Fitting a nanobody to a Burkholderiales acetyltransferase

The surface this nanobody covers is built mostly from beta strands, where hydrophobic side chains lie among polar and charged ones, with acidic loops alongside. It belongs to an acetyltransferase from Burkholderiales. All structures and binding outcomes here come from computational prediction, and none is measured.

Target sequence: MLARHTLIDYDREMALVAVYKERAPARDGEFSEAEHMIGVSRYIANPDLTSCEFSLVVDDKFNGQGLGSRLMLSIMDVARHKGLSEIDGLALVNNASILKLIKNLGFQIQTCAEGPDFKLCRKTL

Starting nanobody: EVQLVESGGGLVQAGGSLRLSCVASGIGANLDVMAWYRQPPGNERDWVATIAFSNIKYADSVKGRFTVSRDNAKNTLYLQMNSLEPEDTATYYCWDFLRRIWGQGTLVTVSS

Folding the sequences together gives this model.
């Protein structure tokens, strides 16, 4: 399981992507490698550069392995390092484990219009 | 920059079927966490379905009639709509959760 910084302008936004690398033999005895995204956290700094918006999602198949914790703690640490004082955003809470994580990290949680599995989350860093 | 374009809407009789497409393009486009919404005329947007990795969830009003699928090779998200009812009349939007972007919408009209 691999987390990496990819695809993003690090001045105003960053994403951490967890991937699962799958190796499969090809028909001729070679192998192929594919990456499957299994979790993402990202933030975009707001124009005031004191707050940011985040997104979090973890594949249900990989729940209970501490992936959501690692993704969120890492993005929060980067936001603190950048001097941001507030983070708020949208999490896909498709199971009790993700909801518990967000609560344990000290976020205030609200329902939102985007759907029953999406939660608005806010925290002072 | 990622862009989403919906298509496949149109006029259909009650009981009929339509398949909507949402094509994602641009650097970094992916369909891992996507949703379908609809906005009936004169009303607010309502959630229809969410696909996150291998997990799909539907609003109660469409369960058993609508099916979400995706084809990653074509960067296309689909909404198969069966047993359509006049109450399904709406502009349908796809939504990229991670980038917080919407498509422009495709109109579905279901006549009785």
């Amino acid at each position: 399981m691999l987390a990496r910084h990819t695809l993003i302008d690090y001045d105003r936004e960053m994403a951490l992507v967890a991937v699962y690398k799958e190796r499969a033999p090809a028909r001729d005895g070679e192998f192929s490698e594919a990456e499957h995204m299994i979790g993402v956290s990202r933030y975009i700094a707001n124009p005031d550069l004191t707050s940011c918006e985040f997104s979090l999602v973890v594949d249900d198949k990989f729940n209970g392995q501490g992936l959501g914790s690692r993704l969120m703690l890492s993005i929060m640490d980067v936001a603190r390092h950048k001097g941001l004082s507030e983070i708020d955003g949208l999490a896909l809470v498709n199971n009790a484990s993700i909801l518990k994580l967000i609560k344990n990290l000290g976020f205030q949680i609200q329902t939102c219009a985007e759907g029953p599995d999406f939660k608005l989350c806010r925290k002072t860093l | 920059e990622v862009q989403l374009v919906e298509s496949g809407g149109g006029l259909v009789q009650a009981g009929g079927s339509l398949r909507l497409s949402c094509v994602a393009s641009g650097i970094g486009a992916n369909l891992d966490v996507m949703a379908w919404y609809r906005q009936p005329p004169g009303n607010e947007r309502d959630w229809v379905a969410t696909i996150a990795f291998s997990n799909i969830k539907y609003a109660d009003s469409v369960k058993g009639r609508f099916t979400v699928s995706r084809d990653n090779a074509k960067n296309t998200l689909y909404l198969q709509m069966n047993s359509l009812e006049p109450e399904d009349t709406a502009t349908y939007y796809c939504w990229d959760f991670l980038r917080r972007i919407w498509g422009q919408g495709t109109l579905v009209t279901v006549s009785s």

Numbering runs sequentially along each chain, not by an antibody scheme. The binder touches the target through its framework and its three variable loops: CDR1 (including positions 32 and 33), CDR2 (50 to 57) and CDR3 (95 to 100). Each round alters the running best, initially the starting design.

Round 1. Problem: What follows from F to R at position 53? Solution: The variant is predicted to bind far worse and is dropped. The binder's F53, in CDR2, rests against target M37, I38, V57, V58 and D59. With arginine the complex cannot be placed reliably, perhaps because this largely hydrophobic patch accommodates a charge poorly.

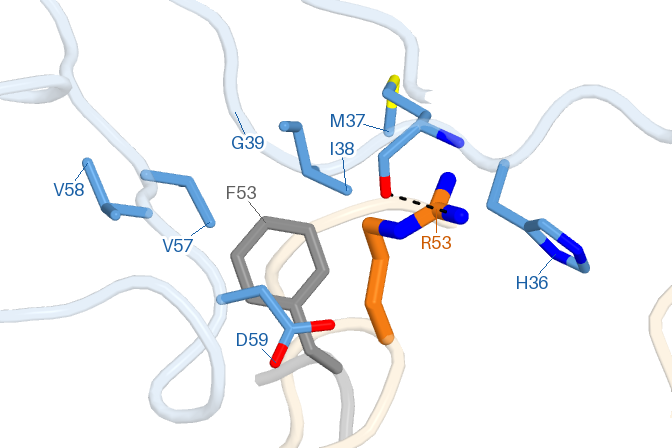
F to R at position 53, with the old side chain gray, the new one orange, and target residues including M37, I38 and V57 blue. In every panel, a dashed line is a polar contact in that particular model; only those that persist from model to model count as bonds in the text.

Round 2. Problem: How do N to H at position 55 and W to M at position 95 fare? Solution: They come out behind in the prediction. The binder's N55 hydrogen-bonds to target D60, and its W95 lies against target L90, E114 and F118. Losing the broad tryptophan ring may matter, but the variant's pose is uncertain and neither change is isolated.

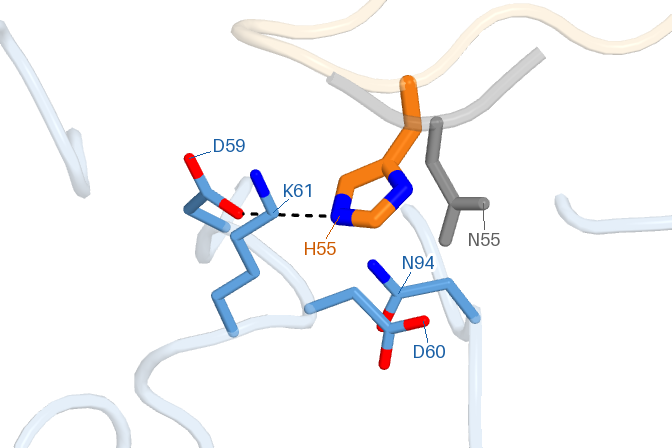
N to H at position 55, near target D59, D60 and K61.

Round 3. Problem: What about V to A at position 33 with F to Y at position 97? Solution: This is a poorer predicted binder, with no dependable pose. The binder's V33 touches target V57, while its F97 covers strand residues including target S55, V57, L90 and F118. Either the shorter alanine or the added hydroxyl could be responsible.

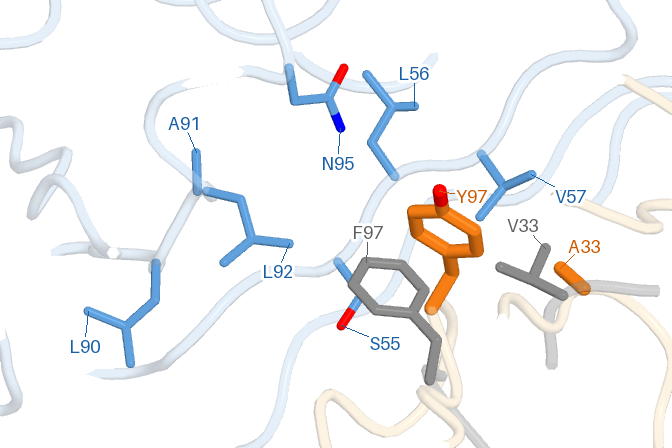
F to Y at position 97 and V to A at position 33, near target V57 and L90.

Round 4. Problem: What comes of S to R at position 54 and N to D at position 55? Solution: The prediction is about level, so the running best stays. Serine only grazes the target, whereas arginine hydrogen-bonds to target H36 and forms a salt bridge with D59. Two costs may offset this: arginine approaches the positive target K61, and aspartate loses the hydrogen bond to target D60.

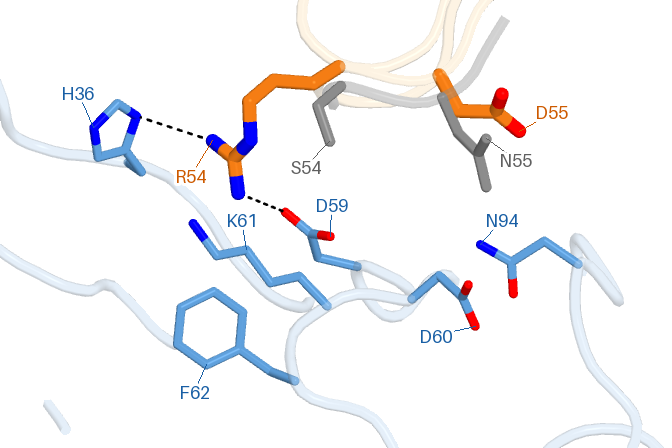
S to R at position 54 and N to D at position 55, near target H36, D59 and D60.

Round 5. Problem: What if F to R at position 53 accompanies S to R at position 54? Solution: The pair is inferior by the score. No trustworthy pose shows where the arginines go. As in round 1, a plausible cause is replacing the hydrophobic ring that covers target M37, I38 and V57 with a charge.

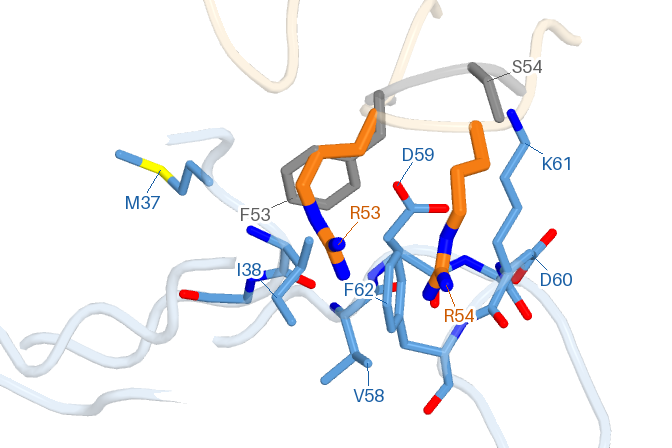
F to R at position 53 and S to R at position 54, laid onto the earlier design's pose near target M37 and D59.

Round 6. Problem: How does CDR3 respond to L to Q at position 98 and R to K at position 100? Solution: Predicted binding is worse, and the pose is unresolved. The binder's L98 touches target V40, while its R100 forms a salt bridge with target E53 and hydrogen-bonds to target S55 and the F54 backbone. Glutamine is more polar than leucine and lysine offers fewer hydrogen-bonding groups than arginine, so either could contribute.

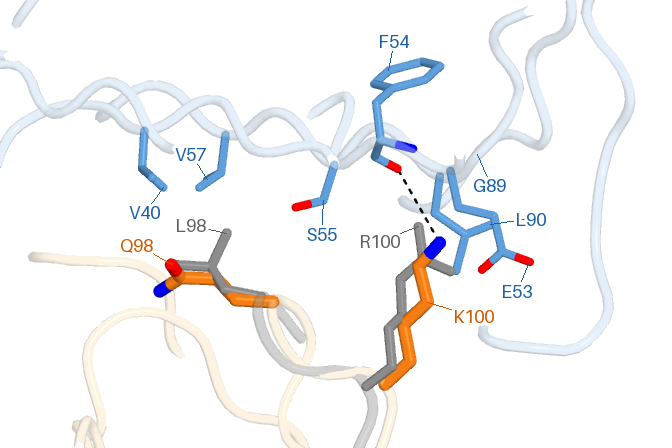
R to K at position 100 and L to Q at position 98, near target V40, E53 and S55.

Round 7. Problem: Where do F to L at position 53 and L to R at position 98 lead? Solution: The design falls behind in the prediction. One change shrinks the side chain on target M37 and I38, and the other puts a positive charge where leucine meets target V40 and R42. Repulsion from R42 is conceivable, though no reliable pose confirms it.

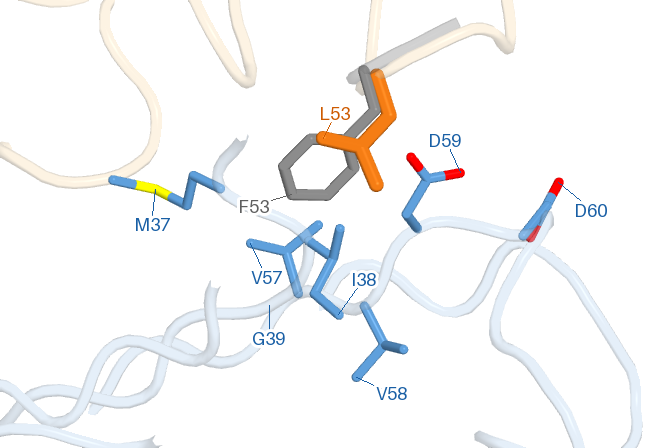
F to L at position 53, laid onto the earlier design's pose near target M37, I38 and V57.

Round 8. Problem: What does L to D at position 98 do alone? Solution: It gives a poorer predicted binder whose placement is uncertain. Aspartate might seem a partner for target R42, but leucine bonds to that residue through backbone and lays its side chain on target V40. Together with rounds 6 and 7, this suggests that position 98 needs hydrophobic surface.

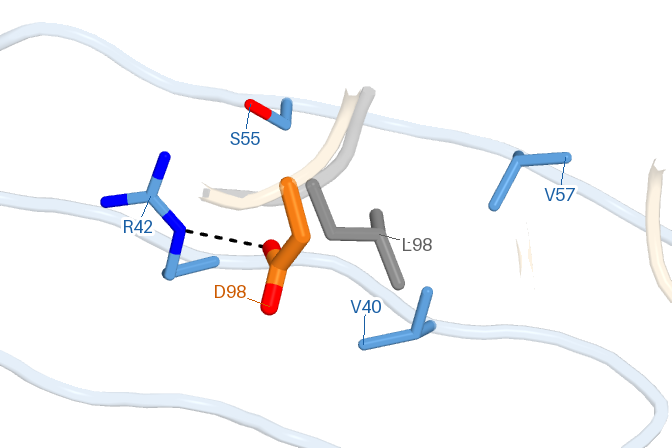
L to D at position 98, near target V40 and R42.

Round 9. Problem: What does F to Y at position 97 do alone? Solution: The variant is predicted to bind better and becomes the running best. Tyrosine keeps the ring against target S55, V57, L90 and F118 and adds hydrogen bonds to the backbone of target L56 and L90. Its hydroxyl appears to satisfy polar groups along these strands. The loss in round 3 therefore points to alanine at position 33.

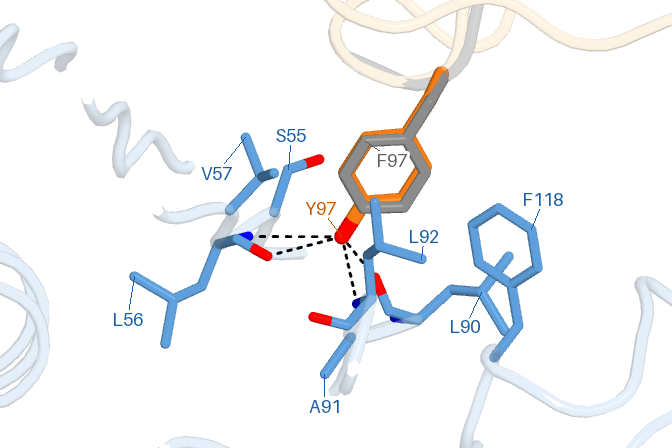
F to Y at position 97, near target L56, L90 and F118.

Round 10. Problem: How do N to D at position 55 and Y to F at position 97 compare? Solution: They are inferior by the score, so Y97 stays in the binder. Phenylalanine covers much the same patch but gives up the backbone hydrogen bonds, the likely cost given round 9. Position 55 goes from brushing target D60 to having no steady partner.

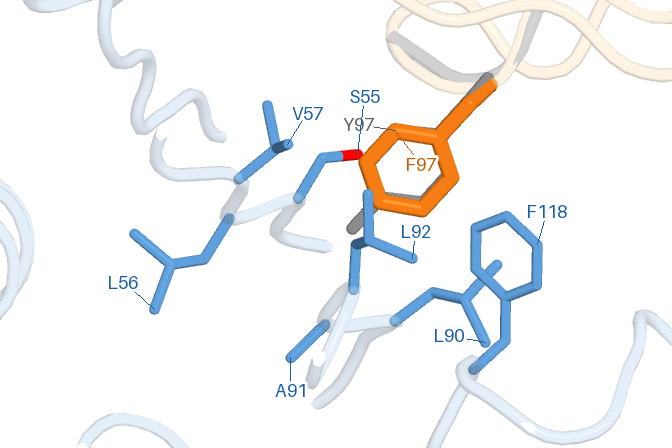
Y to F at position 97, near target L56 and L90.

Round 11. Problem: What about D to I at position 32 with A to Y at position 52? Solution: The pair comes out ahead in the prediction and is kept. Isoleucine touches target M37 as aspartate does, but better matches its nonpolar character. Where alanine hardly reaches the target, tyrosine lies against V57, D60 and L92 and hydrogen-bonds to D60. The binder's F53 also gains target V40, while its Y97 loses target L92. The credit cannot be divided between the changes.

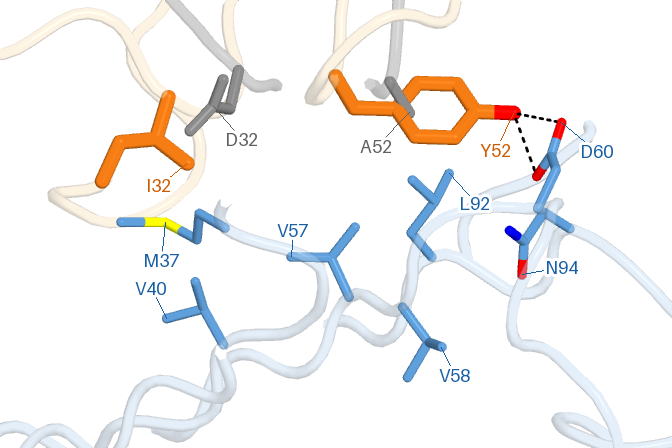
A to Y at position 52 and D to I at position 32, near target M37, D60 and L92.

Round 12. Problem: What follows from W to L at position 95 and Y to L at position 97? Solution: The variant is predicted to bind worse. Neither leucine reaches target L90, and tyrosine's backbone hydrogen bonds vanish. The binder's R100 also loses its bonds to target F54 and S55. Framework Y37 gains contacts with target A113 and G115, apparently too little to replace the aromatic rings.

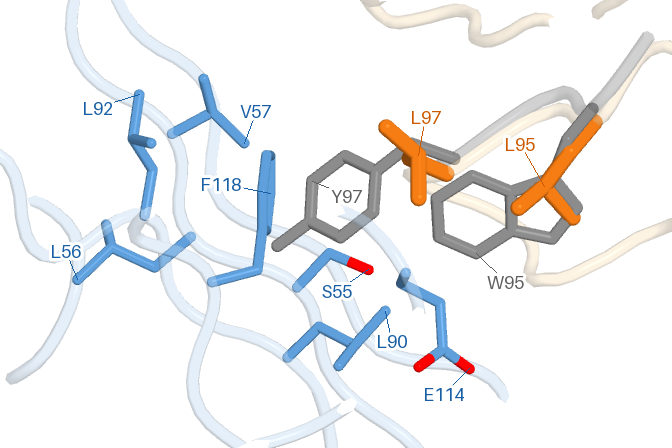
Y to L at position 97 and W to L at position 95, near target L90, E114 and F118.

Round 13. Problem: How do F to M at position 53 and R to L at position 100 fare? Solution: They make a poorer predicted binder. Methionine retains much of phenylalanine's patch, though not target V40 or V58. Leucine merely grazes target E53, giving up arginine's salt bridge and hydrogen bonds. That looks like the larger loss, although the changes are not separated.

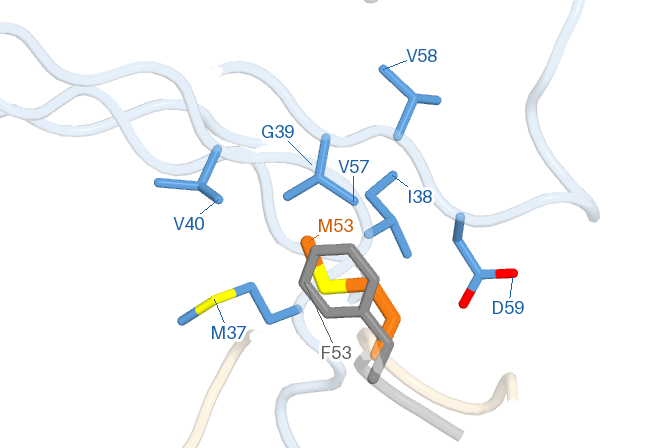
F to M at position 53, near target M37, V40 and V58.

Round 14. Problem: What comes of T to L at position 50 and S to R at position 54? Solution: The design is superior by the score, and both changes carry forward. Threonine scarcely meets target F118, whereas leucine settles against it and target L92. Arginine lies on target H36, hydrogen-bonds to it and forms a salt bridge with target E22. Both longer side chains seem to close gaps, and either may drive the gain.

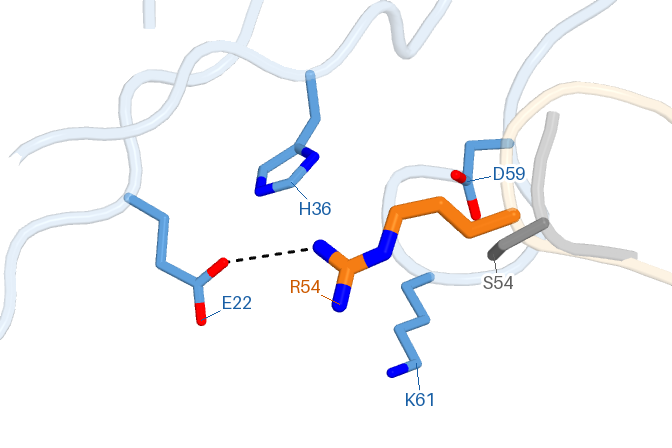
S to R at position 54, near target E22 and H36.

Round 15. Problem: Where do F to L at position 53 and L to F at position 98 lead? Solution: They yield a better predicted binder, the new running best. Leucine keeps most of the patch at position 53, losing target G39 and V40. Phenylalanine at 98 retains target V40 and the backbone hydrogen bond to R42, and now also lies against target R42, S55 and V57. The contrast with round 7 suggests that position 98 makes the difference, though the surrounding designs differ.

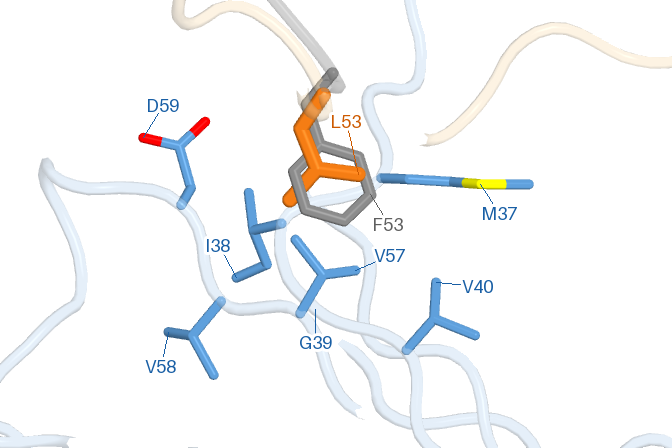
F to L at position 53, near target M37, I38 and V57.

Round 16. Problem: What if V to D at position 33 accompanies Y to L at position 52? Solution: The variant comes out far behind in the prediction and is dropped. The pose shifts, and aspartate trades valine's contact with target V57 for a salt bridge to target R42 and a hydrogen bond to S55. Leucine keeps only target L92, losing V57, D60 and N94. The new polar bonds apparently cannot repay the lost packing.

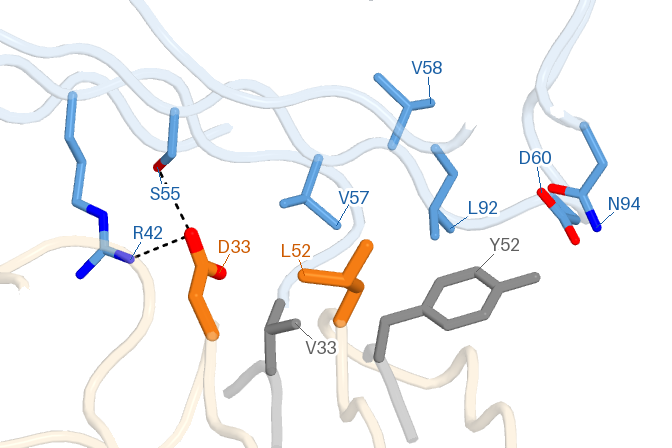
Y to L at position 52 and V to D at position 33, near target R42, V57 and L92.

The best design overall comes from round 15 and is predicted to bind far better than the start, with a confidently modelled interface. Its new residues are I32, L50, Y52, L53, R54, Y97 and F98.

Final nanobody: EVQLVESGGGLVQAGGSLRLSCVASGIGANLIVMAWYRQPPGNERDWVALIYLRNIKYADSVKGRFTVSRDNAKNTLYLQMNSLEPEDTATYYCWDYFRRIWGQGTLVTVSS

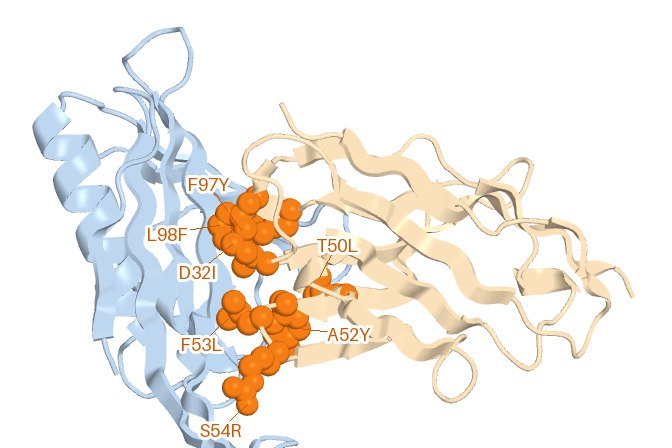
The whole final complex, with the target pale blue, the binder pale orange and the side chains that differ from the start as orange spheres.

The predictions favor a binder that covers this target's strands with hydrophobic side chains and supplies well-placed hydrogen bonds. In CDR3, the clearest preference is tyrosine at 97, whose hydroxyl can reach the target backbone. Around it, the favored design has tryptophan at 95 on target L90 and F118, phenylalanine at 98 over target V40 and V57, and arginine at 100 facing target E53.

In CDR2, the predictions favor leucine at 50, tyrosine at 52 reaching target D60, a hydrophobic leucine or phenylalanine at 53, and arginine at 54 beside target H36, with asparagine retained at 55. In CDR1 they favor isoleucine at 32 and valine at 33. Most of these preferences rest on paired changes, so they are less certain individually. The binder's Y37 and K57 hold target E114 and D117 but are never varied.

The predictions argue against arginine at 53, polar or charged side chains at 98, a smaller or charged residue at 33, and giving up the aromatic rings at 52, 95 and 97 or the arginine at 100. On this surface, a new salt bridge appears to be a poor trade for established hydrophobic contact.